# Nanobody substitutions against an FeS cluster biogenesis domain-containing protein

The target was an FeS cluster biogenesis domain-containing protein from unclassified Elusimicrobiota.

Target sequence: MRTFVTPGYLKALSEHSIDSPALYAPGSKALNILSKGGDPSWVVGDPTVQVESGIQEDDGRTLKVPSSFSFYAVRDDHEADCSCGCGGGSVVTFMLPEEY

Starting nanobody, numbered sequentially: QVQLQESGGGLVQAGGSLRLSCAASGSTFIILSMGWYRQAPGKEREQVAGINIFGETEYADSVKGRFTISRDNDTVYLQMNSLKPEDTAVYYCAAKATRVDNDYREYTYWGQGTQVTVSS

The predicted pose of the binder on its target:
């Protein structure tokens, strides 16, 4: 499973204490959740959430994890011949909500 | 701009262990991933192990169960156990990093390499 981060996500990281392990923990949790396959295929980092067990949203697919800033972590399965050059397989992209 | 400095290579008997270290230094940066590659004479460079900013690890099949990658801040380690003569190679540290000073481009940086020799 490959992981990508967007320029917006990187900018959000740089606006925080980049040497702090706590800054990266929500991403690690999101990847652990998404690596299991199936649902959920989408995890939301949410600075207003205090419980990481997630709340199933009305769409049935969204889990929330506590975070220092808002982000989406989205798992996509890519075909081997996809135009992105990834060579196929599962990909997780970390992005800001405004980049979706 | 990011400098990578490897250490810990050397000569060891088969069945022995070595621990490689690689420290990243330079201007303000975010290291997206770090890893170890190796190249034996007459062979292509191959990835041995990698670790990303979230702590996910990956290994070449030839080293699974024997090698362990770990990361502490901007330093990556490779614990190599149960070494075999076929592990003999130059080991290179690599890092994918971005600067936090408005560029946000990803760049790959390489260390100078450290020799690992496993005698039979």
């Amino acid at each position: 499973m490959r992981t990508f981060v967007t320029p917006g996500y990187l900018k959000a990281l740089s606006e925080h204490s980049i040497d702090s392990p706590a800054l990266y923990a929500p991403g690690s949790k999101a990847l652990n959740i998404l690596s299991k396959g199936g649902d959920p295929s989408w995890v939301v980092g949410d600075p207003t959430v205090q419980v990481e067990s997630g709340i199933q949203e009305d769409d049935g697919r969204t889990l929330k994890v506590p975070s220092s800033f808002s982000f989406y972590a989205v798992r996509d399965d890519h075909e081997a011949d996809c135009s992105c050059g990834c060579g196929g397989g599962s990909v997780v992209t970390f992005m800001l909500p405004e980049e979706y | 701009q990011v400098q990578l400095q490897e250490s810990g290579g050397g000569l060891v008997q088969a069945g022995g262990s070595l621990r490689l270290s690689c420290a990243a230094s330079g201007s303000t940066f975010i290291i997206l991933s770090m890893g170890w590659y190796r190249q034996a004479p007459g062979k292509e460079r191959e990835q041995v192990a990698g670790i990303n900013i979230f702590g996910e690890t990956e290994y070449a099949d030839s080293v699974k169960g024997r090698f362990t990658i770990s990361r502490d801040n901007d330093t990556v380690y490779l614990q190599m156990n149960s070494l075999k003569p076929e592990d003999t190679a130059v080991y290179y540290c690599a890092a994918k990093a971005t600067r936090v000073d408005n560029d946000y481009r990803e760049y790959t940086y390489w260390g100078q390499g450290t020799q690992v020799t496993v005698s039979s």

All structures and judgments of binding were computed, not measured.

## I53M+Y104F

After I53M+Y104F, the binder was predicted to hold the target more tightly than the starting design did. In CDR2, methionine kept isoleucine's contact with target Y24. In CDR3, phenylalanine lost tyrosine's hydrogen bond to target S14 but still lay against helix residues L10, K11 and S14, suggesting that the ring mattered more than the hydroxyl. Neither substitution could be credited alone, and the pair became the reference.

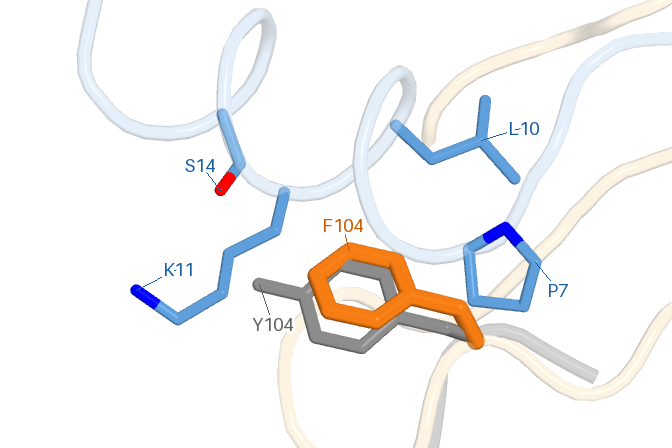
Y104F beside target P7, L10, K11 and S14, with the old side chain gray, the new one orange and target residues blue. Only one of the repeated predictions is pictured each time, with dashes for its possible hydrogen bonds; the discussion ignores those that don't recur across predictions.

## I30G+F104Y

With I30G+F104Y, the binder was expected to bind far worse than the reference. No reliable pose emerged. Glycine removed the CDR1 side chain that had covered target L10, S14 and I18. Since the starting design had accommodated tyrosine at 104, glycine was the likelier cause.

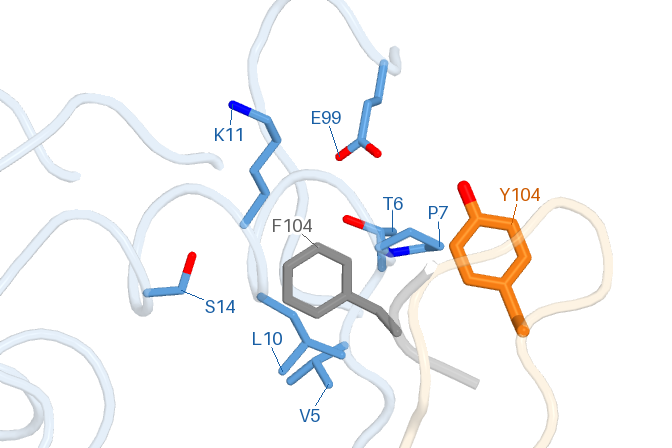
F104Y, overlaid on the reference pose, near target L10, K11 and S14.

## I30V+F104Y

The predicted grip of I30V+F104Y loosened sharply. Valine is only one carbon smaller than isoleucine, yet the binder could not be placed with confidence. Reaching target L10, S14 and I18 may have required that carbon, although the restored tyrosine could have contributed.

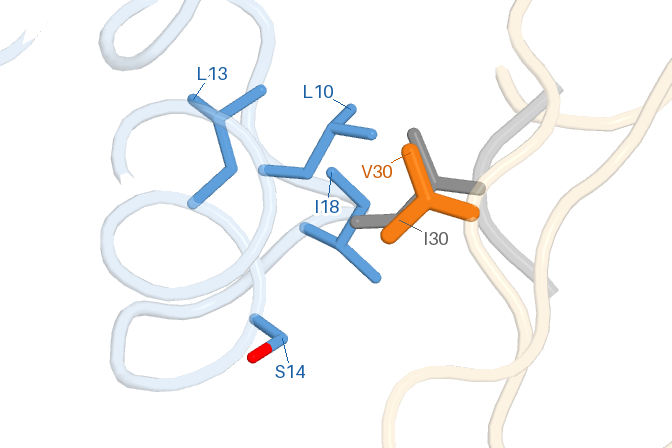
I30V near target L10, L13, S14 and I18.

## F54Y+V100L

Benchmarked against the reference, F54Y+V100L ranked far lower for predicted binding. Its pose was uncertain. In the reference, the binder's F54 nestled among target T3, V5, Y9, G27, S28, L31 and F94, and its backbone hydrogen-bonded to S28. An added hydroxyl might have suited this largely nonpolar pocket poorly, though the larger leucine beside target S14 was also suspect.

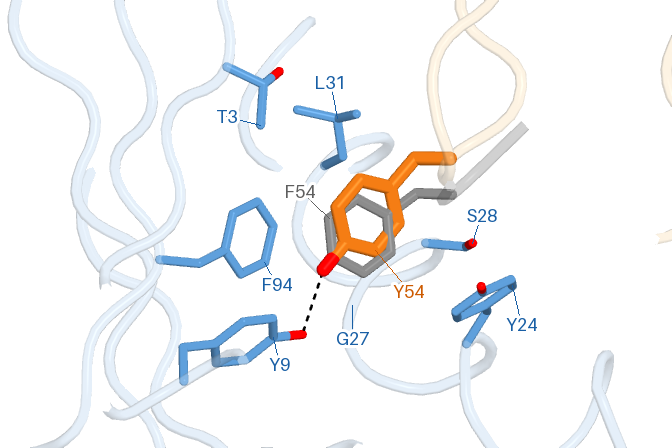
F54Y among target T3, Y9, Y24, G27, S28, L31 and F94.

## V100T

After V100T, the modelled binder held on about as tightly as the reference. Threonine, similar to valine in shape, kept the contact with target S14, so this CDR3 position apparently tolerated some polarity. The substitution was not retained.

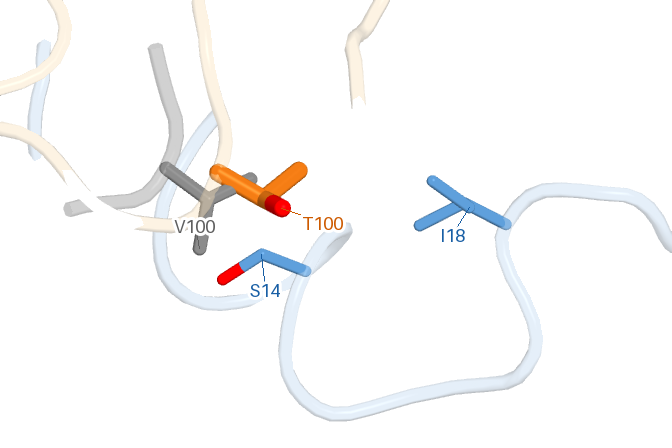
V100T beside target S14 and I18.

## T28L+F54I

T28L+F54I was predicted to make binding much worse. No dependable pose was found. The binder's T28, in CDR1, had only grazed target I18, whereas F54 had filled the pocket. Replacing its flat ring with a smaller, branched side chain was the more plausible cause.

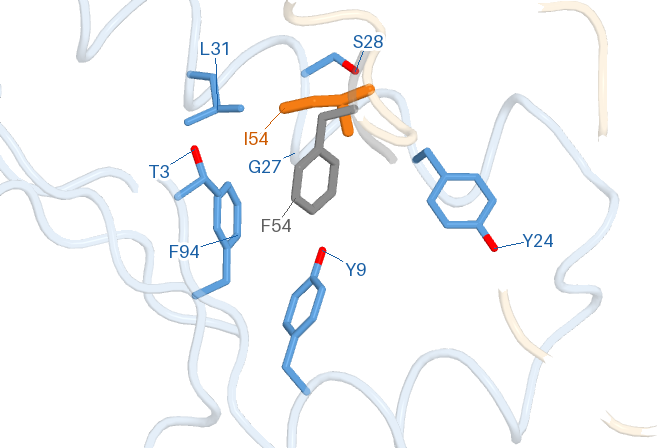
F54I, overlaid on the reference pose, near target Y9, L31 and F94.

## M53T+F54Y

The computed grip of M53T+F54Y slackened greatly. The pose was again unresolved. Threonine shortened the side chain that had met target Y24, while tyrosine added a hydroxyl to the ring in the pocket. Two such outcomes with different partners cast suspicion on F54Y.

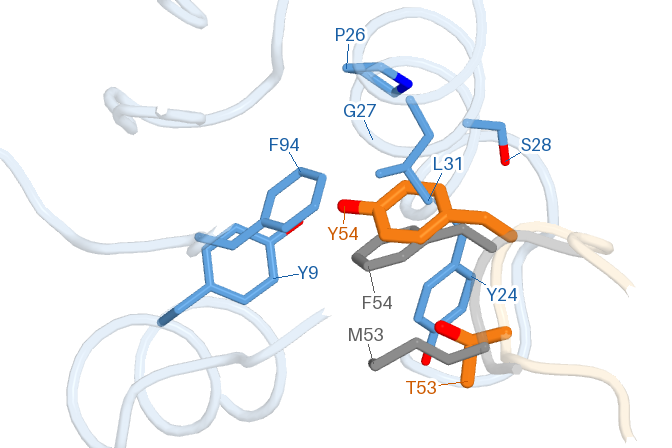
M53T+F54Y, overlaid on the reference pose, near target Y9, Y24 and F94.

## E56L

Compared with the reference, E56L ranked higher for predicted binding. The CDR2 glutamate had hydrogen-bonded to target T3 and rested against L31. Leucine merely brushed target M1, but the binder's N52 took over hydrogen bonding to T3. Removing a charge beside the nonpolar pocket may have helped, since leucine added little contact. This candidate became the reference.

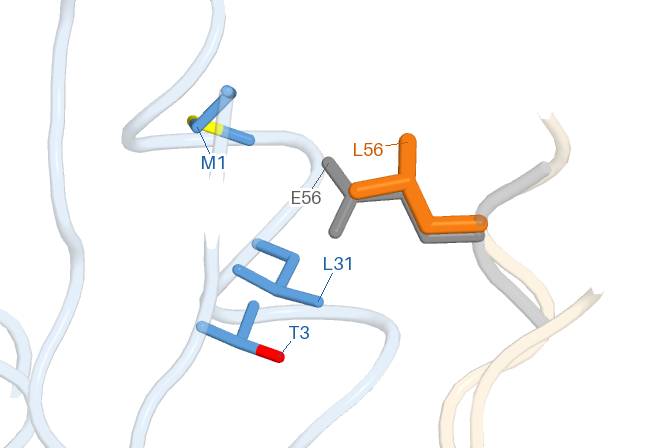
E56L near target M1, T3 and L31.

## T28I+I30Y

After T28I+I30Y, the binder was expected to hold on far more loosely than the reference. Isoleucine at 28 found no lasting contact. Tyrosine at 30 hydrogen-bonded to the backbone of target L13 and touched L13, S14, I18 and Y24, but both it and the binder's T98 lost target L10. The new contacts may not have compensated for uncovering that leucine.

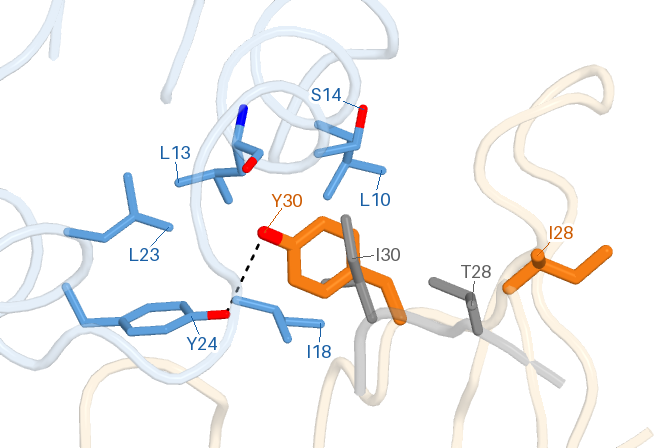
T28I+I30Y near target L10, L13, S14, I18 and Y24.

## I30P+F104R

With I30P+F104R, the binder was predicted to bind far worse. Proline touched target L13 and S14 instead of L10 and I18. Arginine met only target P7, abandoning phenylalanine's patch, where K11 might have repelled it. The binder's L32 picked up target L10, but its T98 and V100 lost their contacts with that helix.

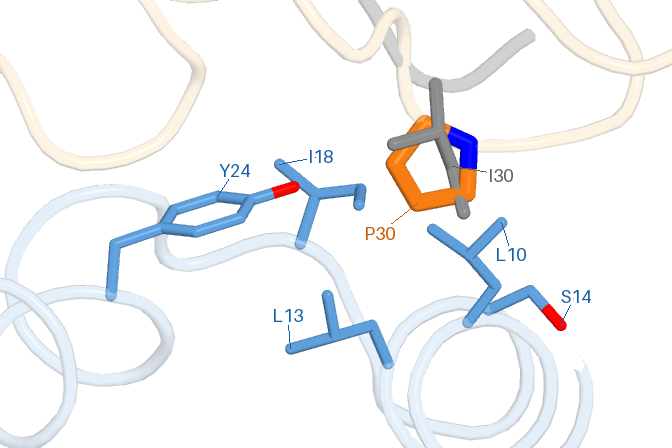
I30P near target L10, L13, S14, I18 and Y24.

## M53L+V100S

The modelled grip of M53L+V100S loosened. Leucine still met target Y24 and serine still met S14, while the binder's F104 traded target S14 for P7. Methionine's flexibility or valine's bulk may have given a better fit, but these similar contacts did not settle the cause.

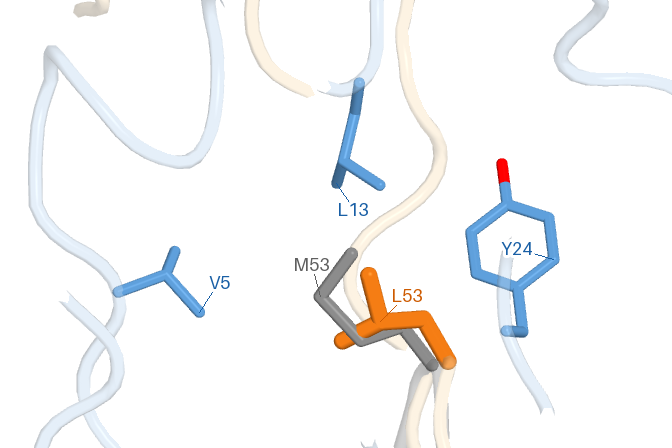
M53L near target V5, L13 and Y24.

## F29L+F54S

Set against the reference, F29L+F54S ranked far lower for computed binding. It yielded no trustworthy pose. The binder's F29 had scarcely reached target I18, although it may have supported CDR1. Small, polar serine at 54 would probably have left the pocket largely empty.

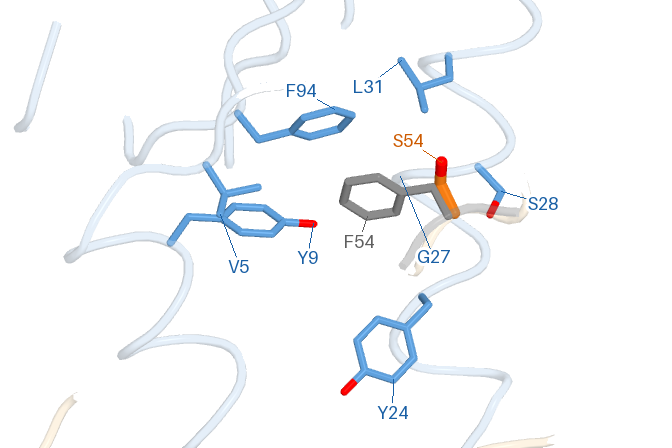
F54S, overlaid on the reference pose, near target V5, Y9, L31 and F94.

## F54Y+F104I

After F54Y+F104I, the predicted hold was much weaker than that of the reference. The pose shifted. Tyrosine hydrogen-bonded to target Y9 and reached Y24, but lost V5, L31 and the backbone bond to S28. Isoleucine only skimmed target P7 and L10, so both aromatic anchors were disturbed.

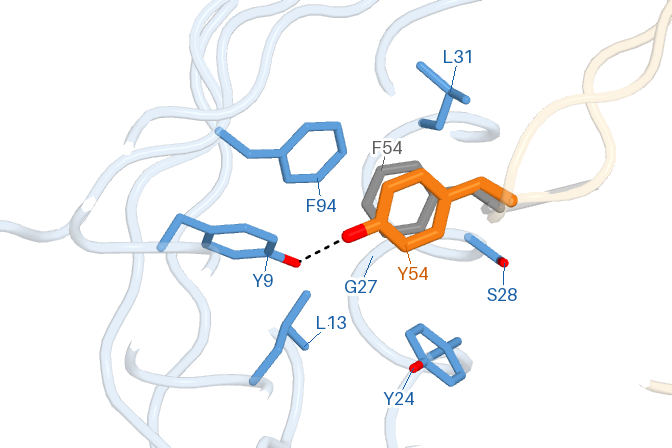
F54Y among target Y9, Y24, G27, S28, L31 and F94.

## I30D+F54H

I30D+F54H was expected to leave binding far worse. The binder adopted a different pose, in which aspartate hydrogen-bonded to target N32, having left L10 and I18. Histidine kept only target V5, Y9 and F94. Both polar replacements probably matched their original hydrophobic sites poorly.

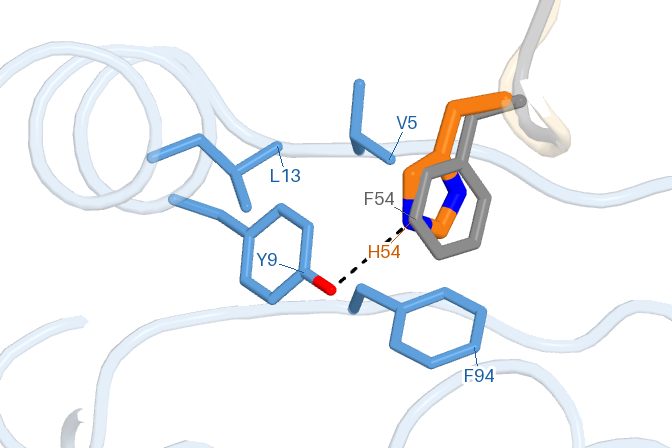
F54H near target V5, Y9, L13 and F94, with the reference binder overlaid on the new pose.

## K96L+T98A

The predicted grip of K96L+T98A tightened. Neither lysine nor leucine at CDR3 position 96 consistently touched the target, and alanine at 98 made less contact with target L10 than threonine had. Elsewhere, the binder's L32 gained target V5 and its F54 gained Y24. The loops may have settled more favorably, though neither substitution was tested alone. The pair was carried into the reference.

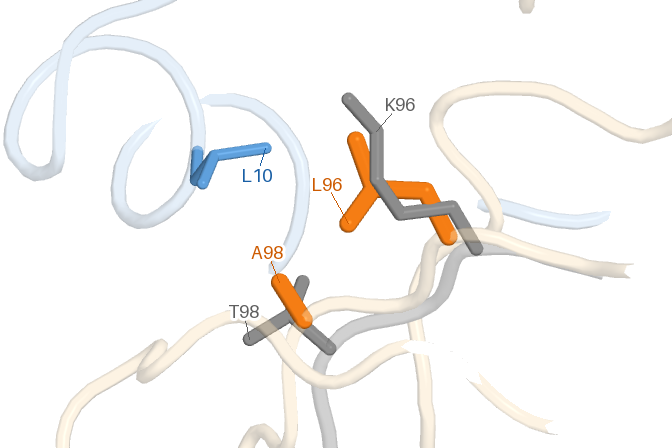
K96L+T98A with target L10.

## F54L+F104W

Benchmarked against the reference, F54L+F104W ranked far lower for predicted binding. No convincing pose was obtained. Leucine kept position 54 hydrophobic but lacked the ring, while tryptophan may have been too bulky against target L10, K11 and S14.

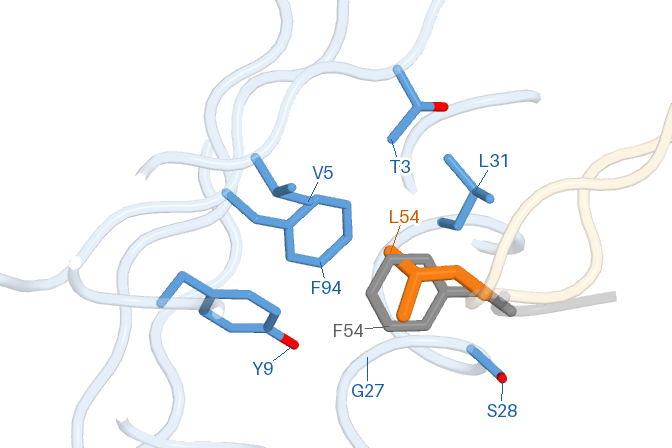
F54L among target T3, V5, Y9, G27, S28, L31 and F94.

## I53M+E56L+K96L+T98A+Y104F

The best design carried these five substitutions. It was predicted to bind far better than the starting nanobody, with moderate confidence in the modelled interface.

Final sequence: QVQLQESGGGLVQAGGSLRLSCAASGSTFIILSMGWYRQAPGKEREQVAGINMFGLTEYADSVKGRFTISRDNDTVYLQMNSLKPEDTAVYYCAALAARVDNDFREYTYWGQGTQVTVSS

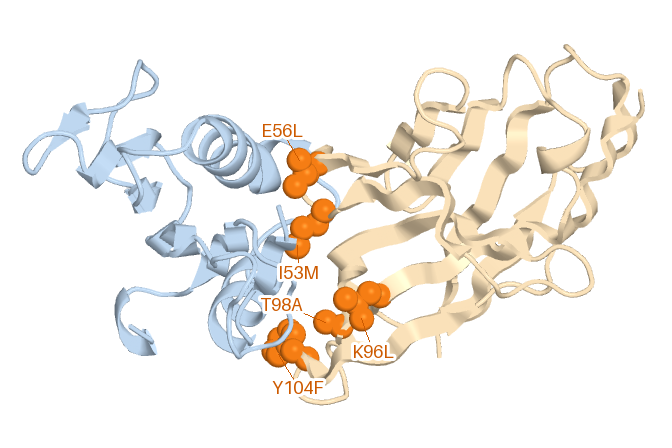
The final complex, with the target pale blue, the binder pale orange and side chains that differ from the start as orange spheres.

## What the target wanted from a binder

The predictions favored three hydrophobic anchors on the binder. F54 filled the pocket around target V5, Y9, L31 and F94, with a backbone hydrogen bond to S28. I30 covered target L10, L13, S14 and I18, and F104 lay against L10, K11 and S14. Every candidate that replaced I30 or F54 fared far worse, although each carried a second substitution.

Around these anchors, the predictions favored methionine at binder position 53 against target Y24, leucine over glutamate at 56 near target L31, and leucine at 96 paired with alanine at 98. Position 100 accepted valine or threonine. The binder's framework D74 remained close to target D19, a possible repulsion that went untested.

The changes to avoid, on these predictions, were shrinking, enlarging or adding polarity to the anchors at 30 and 54, and placing arginine, isoleucine or tryptophan at 104. New hydrogen bonds did not appear to repay lost hydrophobic fit.